Antibody Fv design against a Flavobacterium DUF4348 domain-containing protein

Target sequence: MKKYFLMFFVLIASLSSASYAQNTKTTVEDFNIFFDKFNSDSKFQVSRVIFPLKYQVNNEDFELTDYTMSKDKYKVLTLNRKSDEKYLKRTLSIKKHKATLQQRGLDNGIYVDYIFELKDNKWFLKTWIDQST

Starting Fv: VH: EVQLQESGPSLVKPSQTLSLTCSVTGDFSLFLRSSWIRKFPGNKLEYMGYIRFFVVPYYHPSLKSRISITRDTSKNQHYLQLSSVTTEDTATYYCANDFDPYWGEGTLVTVSA VL: DIVLTQSPATLSVTPGDSVSLSCRASQSVSKYLHWYQQKSHESPRLLIKYASKRMSGIPSRFSGSGSGTDFTLSINSVETEDFGMYFCQQLRKSPFTFGGGTKLEIK

Computed backbone of the complex, before any changes:
């Protein structure tokens, strides 16, 4: 009885270790799961932005101008807030290595593209292009 | 329904800084522009500038040396500061969100000695 | 700066008349032209965006047309609540200038 019991405990511990190792194997991160966490966890969002963050905004003459933002100046985005849908429509396009979230104003000038990139099987915010009028 | 209300002094002396607050109530989006417009005596309108979340402010070129538009999203407020005012800055000041679908009631500011 | 010239400066009409208000730009603004109404003691109200797109809640008697340098706001069968000031604004090029306005008044 003592011998079977000890073997049984070792087997359970071994199965738990194998199960833990099995759960750590890498797959391509699902964009929708990533996007939900990106919008709900500010620390996670900052870890998934490519810094220095390069982005484009129309200047005073509606010419796209390049800007950069350091991590210490970054402010958290919320790109899935339902109350915003009174003012804008969101369209998400997911490709193998790139995802684009379009925001288009309803009766206003909002026109922004947020571009995400798959890098090392993880999604990152790479840039945005703000052509809002 | 979104409502905007300007607040601040109605009388400012020349050379001082004009400071106005826009308070926004109702359900609005931070992706909308937060802007200031003024109307001079004689019905002349001037778009002073705007700010969006993260975006560098846009300012009217004639004002860019003395204007600041800032925003406090936790208070649903945005602010105008206009330094070194003269009597030519006497106007009714309006706040708005985006290119003017939602305007405040306006506040008359007189610049006088 | 792009200058917007509105004409006529004043338009006196009887309710039921149909009218057209002109806005001319000193250089092309494409379709980046808005129309506003401002009644006495009220804030401006956006009527038409991008030359021809009527805002939600604006009566169908209001319509906008034009592109480039010549723009028109039309009011089919003017009603008593339509009297007031009308302004155009261009959004093509900074600074985003306004026209001088047209006063629509009762004859």
């Amino acid at each position: 009885m003592k011998k079977y019991f000890l073997m049984f405990f070792v087997l359970i511990a071994s199965l738990s270790s194998a199960s833990y190792a099995q759960n750590t194997k890498t797959t391509v991160e699902d964009f929708n799961i990533f996007f939900d966490k990106f919008n709900s966890d500010s620390k996670f969002q900052v870890s998934r932005v490519i810094f220095p963050l390069k982005y484009q905004v129309n200047n005073e003459d509606f010419e796209l101008t390049d800007y950069t933002m350091s991590k210490d100046k970054y402010k958290v985005l919320t790109l899935n807030r339902k109350s915003d849908e009174k003012y804008l429509k969101r369209t998400l396009s997911i490709k193998k290595h790139k995802a684009t979230l379009q925001q288009r104003g309803l009766d206003n000038g909002i026109y922004v593209d947020y571009i995400f990139e798959l890098k090392d099987n993880k999604w990152f915010l790479k840039t945005w292009i703000d052509q809002s009028t | 329904e979104v409502q905007l209300q300007e607040s601040g002094p109605s009388l400012v002396k020349p050379s001082q800084t004009l400071s106005l607050t826009c308070s926004v109530t109702g359900d609005f989006s931070l992706f909308l522009r937060s802007s200031w417009i003024r109307k001079f005596p004689g019905n002349k309108l001037e778009y002073m500038g705007y700010i969006r979340f993260f975006v560098v402010p846009y300012y009217h070129p004639s004002l860019k040396s003395r204007i600041s538009i800032t925003r406090d999203t936790s208070k649903n407020q945005h602010y105008l500061q206009l330094s070194s005012v003269t009597t030519e800055d006497t106007a009714t000041y309006y706040c708005a969100n985006d290119f003017d679908p939602y305007w405040g009631e306006g506040t008359l500011v007189t610049v006088s000695a | 700066d792009i200058v917007l010239t509105q004409s006529p400066a004043t338009l006196s009409v009887t309710p039921g008349d149909s009218v057209s208000l002109s806005c001319r730009a000193s250089q092309s603004v494409s379709k980046y032209l808005h129309w506003y109404q401002q009644k006495s003691h009220e804030s401006p109200r956006l009527l038409i965006k991008y030359a021809s797109k009527r805002m939600s809640g604006i009566p169908s008697r209001f319509s906008g047309s034009g592109s480039g340098t010549d723009f028109t706001l039309s009011i089919n069968s003017v009603e008593t609540e339509d009297f007031g000031m009308y302004f155009c604004q261009q959004l093509r090029k900074s600074p985003f200038t306004f026209g001088g306005g047209t006063k629509l008044e009762i004859k």

The site ran from a helical stretch of the target around Asp84, Tyr87 and Leu88, across strands bearing Val57, Met69, Trp128 and Asp130, to loops carrying Glu60, Asp107 and Ile110. The starting Fv met the helix with CDR-H1, the strands with CDR-H2, Asp107 with CDR-L2 and Glu60 with CDR-L3.

Numbering is sequential along each chain and follows no antibody scheme. Antibody residues are marked heavy-chain or light-chain, and all others belong to the target. Binding was never measured; every structure and outcome here was predicted by a model.

1. The first mutant combined heavy-chain Arg52→Val, Tyr58→Phe and Phe99→Leu with light-chain Phe96→Arg. The original arginine had formed a salt bridge with Asp130, the heavy-chain phenylalanine had rested on Thr133, and the other two had grazed Glu60. It ranked better than the start and became the best design so far. In a shifted pose, the valine met Val57, the new phenylalanine Asn59, and the leucine Tyr87 and Asn108, while the new arginine paired with Glu60. Both packing and charge pairing may have helped, but no substitution was isolated.

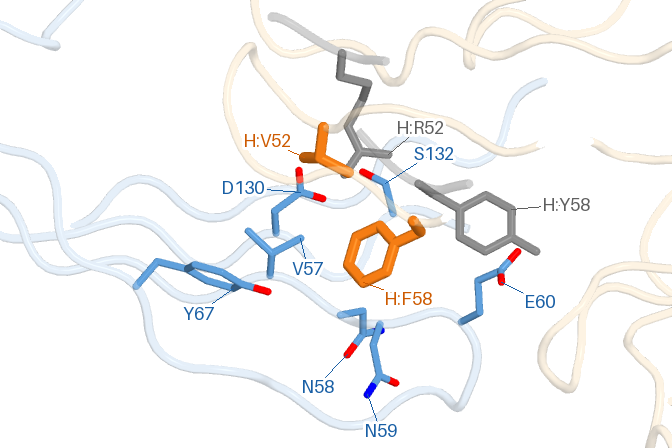
Heavy-chain Tyr58→Phe and Arg52→Val, with old side chains in gray, new ones in orange and target residues including Val57, Asn59 and Asp130 in blue. Here and below, any dashes link polar atoms that lie close in one sampled model; the description keeps to bonds found in a majority of the models.

2. Heavy-chain Phe28→Ser replaced a ring lying against Asp84, Tyr87 and Leu88, and heavy-chain Val52→Ile enlarged a side chain touching Val57. The pair ranked worse and was dropped. Isoleucine kept the Val57 contact, whereas serine only brushed Arg81. Lost packing against the helix was the likely cause, since a small polar group cannot cover a hydrophobic surface as a ring does.

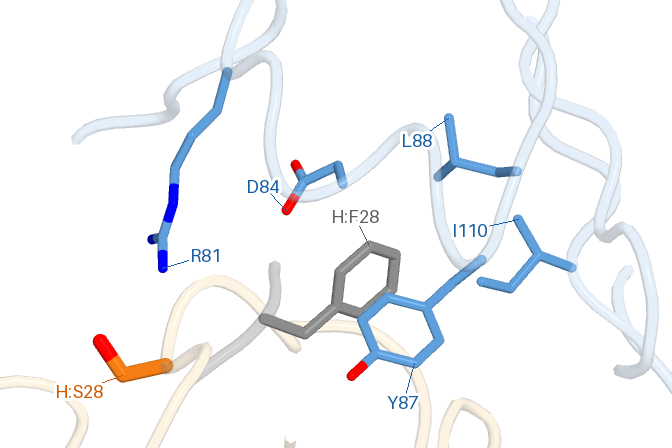
Heavy-chain Phe28→Ser beside target Asp84, Tyr87 and Leu88.

3. Heavy-chain Tyr50→His and Phe53→Tyr changed rings touching Glu60 and Trp128/Asp130, respectively, while light-chain Arg92→Gln and Ser94→Thr changed residues hydrogen-bonded to the Glu60–Asp61 loop. This mutant ranked about the same as the best design so far and was not kept. Both new rings retained their packing and added hydrogen bonds to the same partners. The glutamine, however, made only faint contact, and the threonine lost Glu60, so gains and losses may have cancelled.

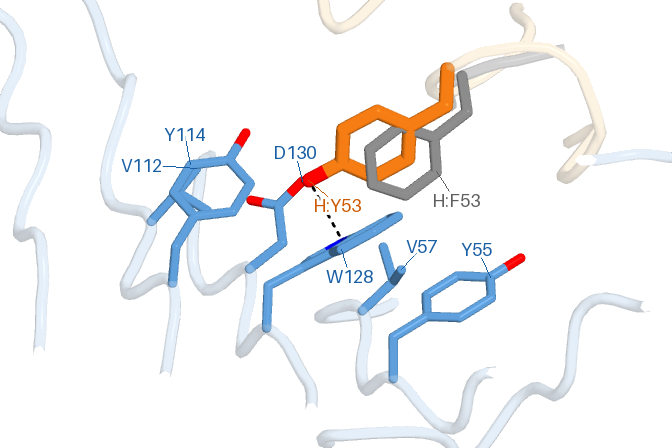
Heavy-chain Phe53→Tyr near target Trp128 and Asp130.

4. Next came heavy-chain Ser29→Asp and Tyr50→Lys. The serine had scarcely reached Arg81 and Asp84, and the tyrosine had leaned on Glu60. The mutant ranked better, and both substitutions were carried forward. Each made a salt bridge, the aspartate with Arg81 and the lysine with Glu60, and heavy-chain Tyr47 also hydrogen-bonded to Glu60. Matching the target's charges plausibly helped, though the two contributions could not be separated.

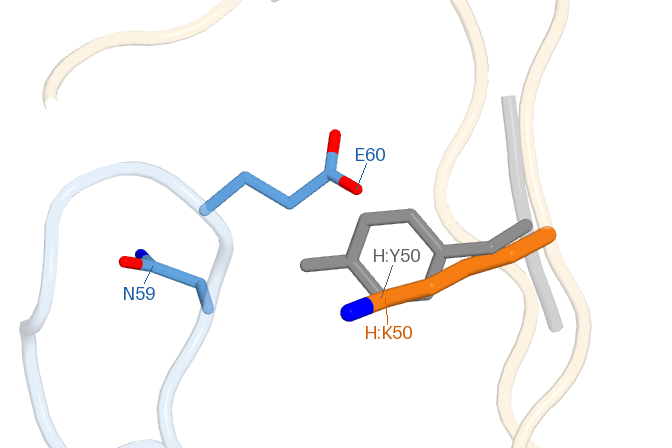
Heavy-chain Tyr50→Lys beside target Asn59 and Glu60.

5. Heavy-chain Phe54→Trp and light-chain Tyr32→Glu replaced rings that lay against Lys75 and Phe62, respectively. The result ranked far worse and was discarded. The tryptophan contacted Tyr55, Met69, Leu77 and Trp128, but the glutamate hardly reached Phe62, and heavy-chain Tyr47 lost Glu60. A carboxylate is a poor partner for a phenyl ring, which may have outweighed the tryptophan's added packing.

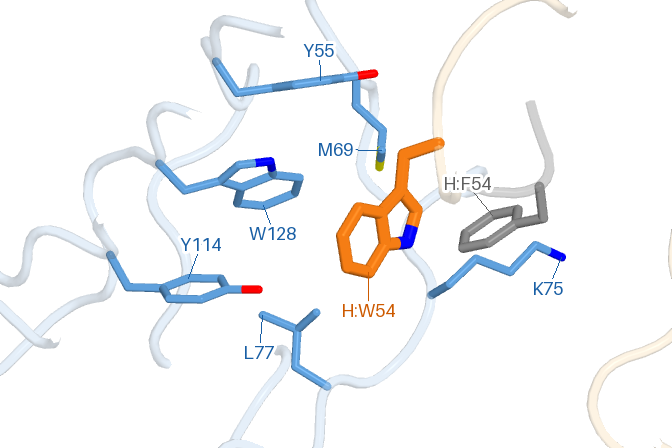
Heavy-chain Phe54→Trp near target Tyr55, Met69, Leu77 and Trp128, with the old binder laid onto the new pose.

6. This mutant carried heavy-chain Leu30→Thr, Phe31→Asp, Phe53→Asp and Asp100→Gly. In that order, the old residues had touched Asp84/Leu88, Ile110/Val112, Asp130 and nothing consistently. Its rank was essentially unchanged, so it was set aside. Of the new residues, only heavy-chain Asp53 held a steady contact, packing against Trp128 and hydrogen-bonding to it despite the like charge of nearby Asp130. Heavy-chain Phe28 picked up Asp84 and Ile110, perhaps compensating for its neighbours.

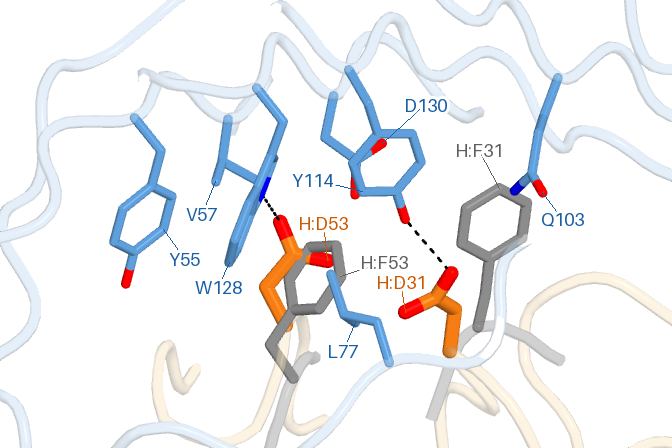
Heavy-chain Phe53→Asp and Phe31→Asp with target Leu77, Trp128 and Asp130.

7. Heavy-chain Lys50→Gly removed a side chain salt-bridged to Glu60, and light-chain Tyr50→Trp replaced one hydrogen-bonded to Thr133. Together they ranked worse, and neither was retained. Glycine made no lasting contact, while tryptophan rested on Thr133 without the hydrogen bond. Heavy-chain Val56 and Phe58 also lost some packing, suggesting that glycine both gave up Glu60 and loosened CDR-H2, although the bulkier tryptophan could have contributed.

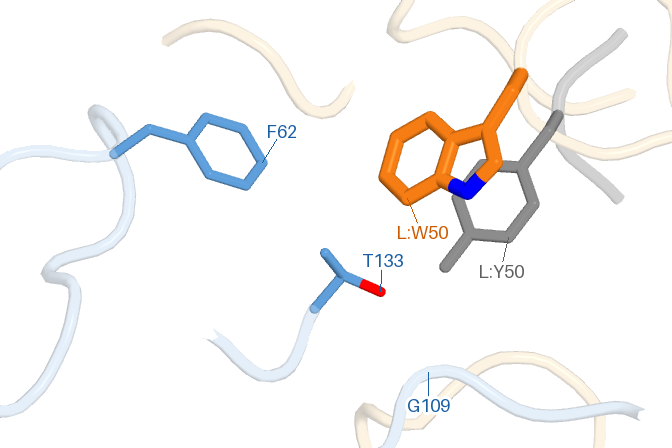
Light-chain Tyr50→Trp with target Phe62, Gly109 and Thr133.

8. Heavy-chain Asp29→Thr, Phe31→Asp, Phe53→Gly and Phe58→Tyr were tried together. The old aspartate had paired with Arg81, and the rings had touched Ile110/Val112, Asp130 and Val57/Asn59/Glu60, respectively. Against the best design so far, this mutant ranked far worse and went no further. The pose shifted, the first three positions had no stable contacts, and the tyrosine kept only Glu60. Reduced packing on the strands was a likely cause, particularly as heavy-chain Phe31→Asp had been tolerated in mutant 6.

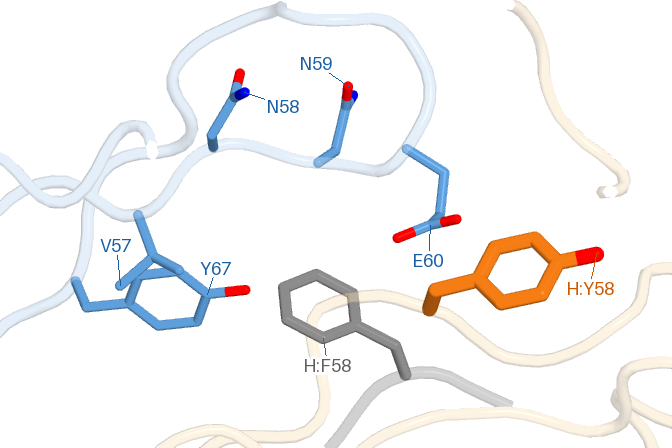
Heavy-chain Phe58→Tyr beside target Val57, Asn59 and Glu60.

9. Heavy-chain Phe54→Trp was now paired with heavy-chain Asp98→Thr. The phenylalanine had lain against Lys75, and the aspartate had just reached Asn108. This combination ranked better and became the best design so far. The tryptophan settled among Met69, Tyr74, Lys75 and Leu77 and hydrogen-bonded to the Lys73 backbone, while the threonine made only glancing contacts. The larger ring probably filled this patch more fully, though removing an acid may also have helped. The result pointed to light-chain Tyr32→Glu as the likelier liability in mutant 5.

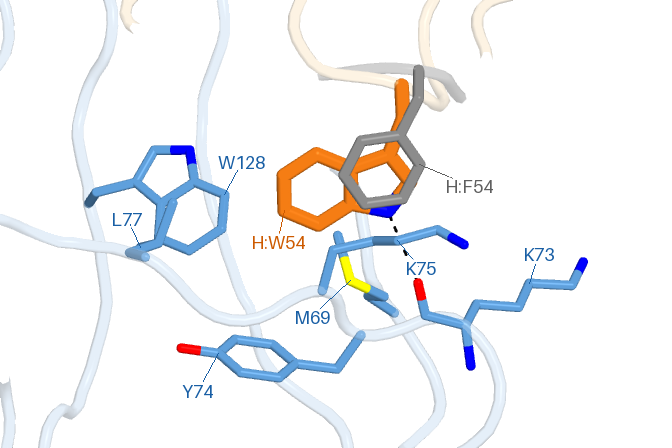
Heavy-chain Phe54→Trp among target Met69, Lys73, Tyr74, Lys75 and Leu77.

10. Heavy-chain Phe31→Asp and Leu32→Pro changed residues that by now lacked steady contacts, and light-chain Ser94→Gly changed one whose backbone hydrogen-bonded to Asp61. The mutant ranked better, and all three were kept. Proline packed against Ile110 and Ser132, glycine added a backbone-to-backbone hydrogen bond with Glu60, and aspartate found no regular partner. Proline may have stiffened CDR-H1 while glycine let CDR-L3 fit the acidic loop more closely.

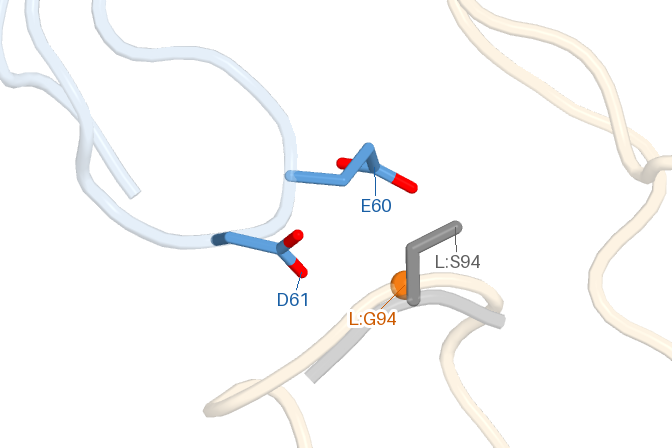
Light-chain Ser94→Gly beside target Glu60 and Asp61.

11. Heavy-chain Lys50→Tyr and Leu99→Ile were combined with light-chain Met55→Arg. The lysine had paired with Glu60, the leucine had touched Tyr87 and Ile110, and the methionine had touched Asp107. Ranking better, this mutant became the best design so far. The restored tyrosine packed against Glu60, isoleucine kept the leucine's partners, and arginine added a salt bridge to Asp107 and a hydrogen bond to its backbone. Those bonds or subtler packing changes may have helped. Light-chain Arg96 also lost its salt bridge to Glu60, so charge pairing there appeared dispensable.

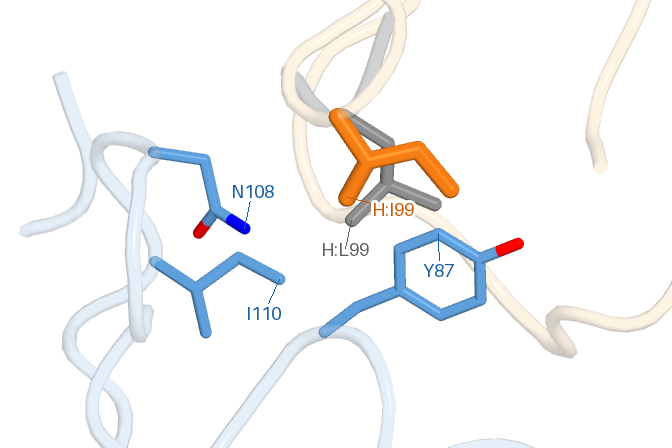
Heavy-chain Leu99→Ile near target Tyr87, Asn108 and Ile110.

12. Light-chain Tyr32→Val, Arg54→Ile and Arg55→Leu replaced, in turn, the ring against Phe62, a marginal neighbour of Asp107 and a salt-bridge partner of Asp107. The mutant ranked about level and was not adopted. Valine still packed against Phe62 and leucine against Asp107, while isoleucine had no steady partner. Nonpolar contact apparently sufficed at both spots, which cautioned against crediting the preceding gain to the salt bridge alone.

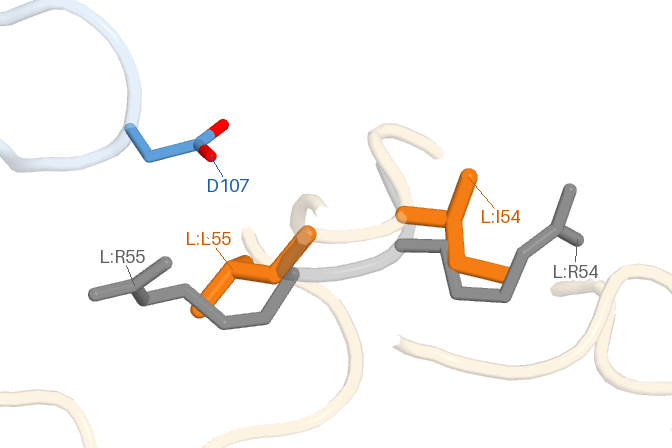
Light-chain Arg55→Leu and Arg54→Ile beside target Asp107.

13. Light-chain Leu91→Ser and Arg96→Met changed a leucine resting on Thr133 and an arginine loosely touching Glu60 and Thr133. They ranked worse, leaving the best design so far in place. Serine merely skimmed Phe62, methionine had no consistent contact, and heavy-chain Asp27 lost its hold on Tyr87. Lost packing at Thr133, or less positive charge near the acidic loop, could have been responsible.

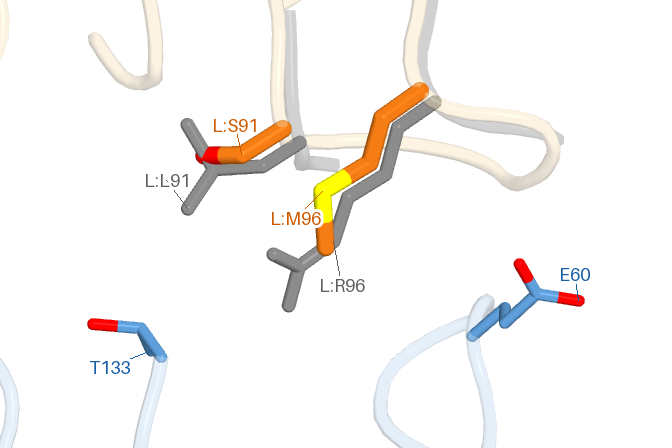
Light-chain Leu91→Ser and Arg96→Met with target Glu60 and Thr133.

14. Heavy-chain Asp29→Gln altered a residue that touched Arg81 and hydrogen-bonded through its backbone to Asp84, and light-chain Tyr50→Leu altered one hydrogen-bonded to Thr133. The rank hardly moved, and neither was carried forward. Glutamine packed against Arg81 and hydrogen-bonded to it, while leucine made no steady contact. Either the Thr133 bond mattered little or the new bond offset its loss.

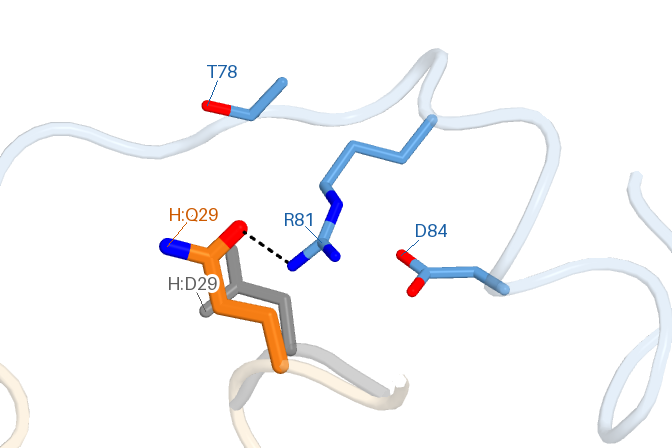
Heavy-chain Asp29→Gln near target Thr78, Arg81 and Asp84.

15. Heavy-chain Asp29→Thr and Arg33→Ile replaced the same aspartate and an arginine that paired with Asp130 and hydrogen-bonded to the Ser132 backbone. This mutant also ranked about the same and was left aside. Threonine grazed Arg81, and isoleucine kept only the packing against Ser132. The lost polar contacts probably added little, as can happen when water competes for the same groups.

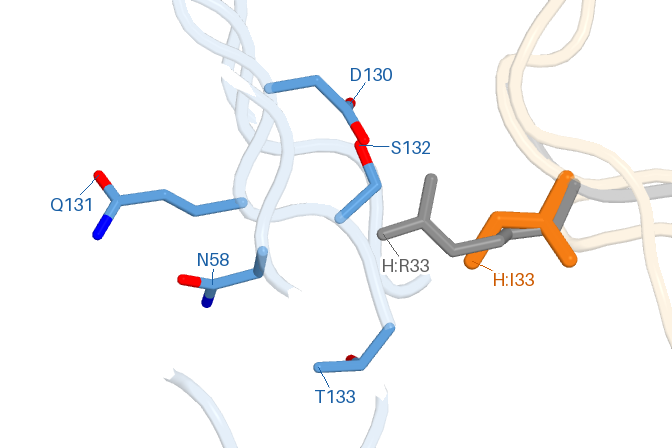
Heavy-chain Arg33→Ile beside target Asp130, Ser132 and Thr133.

Mutant 11 was the best overall. It ranked far better than the start, and its interface was predicted with confidence. It carried heavy-chain Ser29→Asp, Phe31→Asp, Leu32→Pro, Arg52→Val, Phe54→Trp, Tyr58→Phe, Asp98→Thr and Phe99→Ile, with light-chain Met55→Arg, Ser94→Gly and Phe96→Arg.

Final Fv: VH: EVQLQESGPSLVKPSQTLSLTCSVTGDFDLDPRSSWIRKFPGNKLEYMGYIVFWVVPFYHPSLKSRISITRDTSKNQHYLQLSSVTTEDTATYYCANTIDPYWGEGTLVTVSA VL: DIVLTQSPATLSVTPGDSVSLSCRASQSVSKYLHWYQQKSHESPRLLIKYASKRRSGIPSRFSGSGSGTDFTLSINSVETEDFGMYFCQQLRKGPRTFGGGTKLEIK

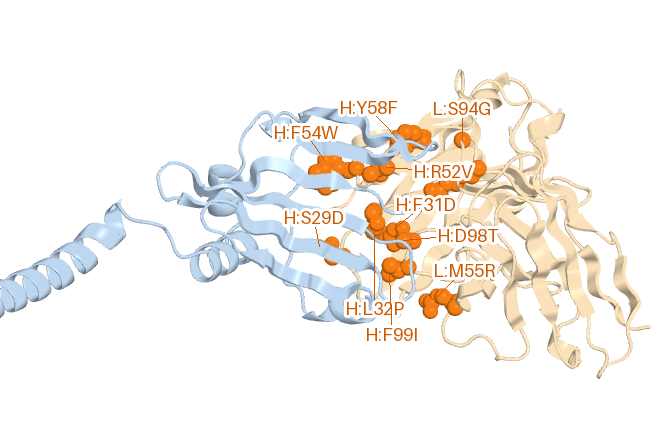
The final complex, with the target in pale blue, the binder in pale orange and side chains that differ from the start as orange spheres.

The predictions favored broad nonpolar packing, although substitutions always came in groups and single-position preferences remain inferences. On the helical side, they favored an aromatic at heavy-chain 28 and a branched aliphatic at heavy-chain 99, both against Tyr87 and Ile110. Across the strands and the adjoining patch, they favored heavy-chain Trp54 near Met69 and Leu77, heavy-chain Val52 and Phe58 over Val57, and a side chain at heavy-chain 53 able to reach Trp128 or Asp130. Heavy-chain Pro32 and light-chain Gly94 appeared to suit the target's loops.

Other preferred contacts were tyrosine or lysine at heavy-chain 50 against Glu60, tyrosine or valine at light-chain 32 against Phe62, arginine or leucine at light-chain 55 against Asp107, and light-chain Leu91 with Arg96 near Thr133. Individual salt bridges were often replaceable. The predictions argued against shrinking heavy-chain 28, 50 or 53 or light-chain 91 to serine or glycine, and against placing an acid opposite Phe62.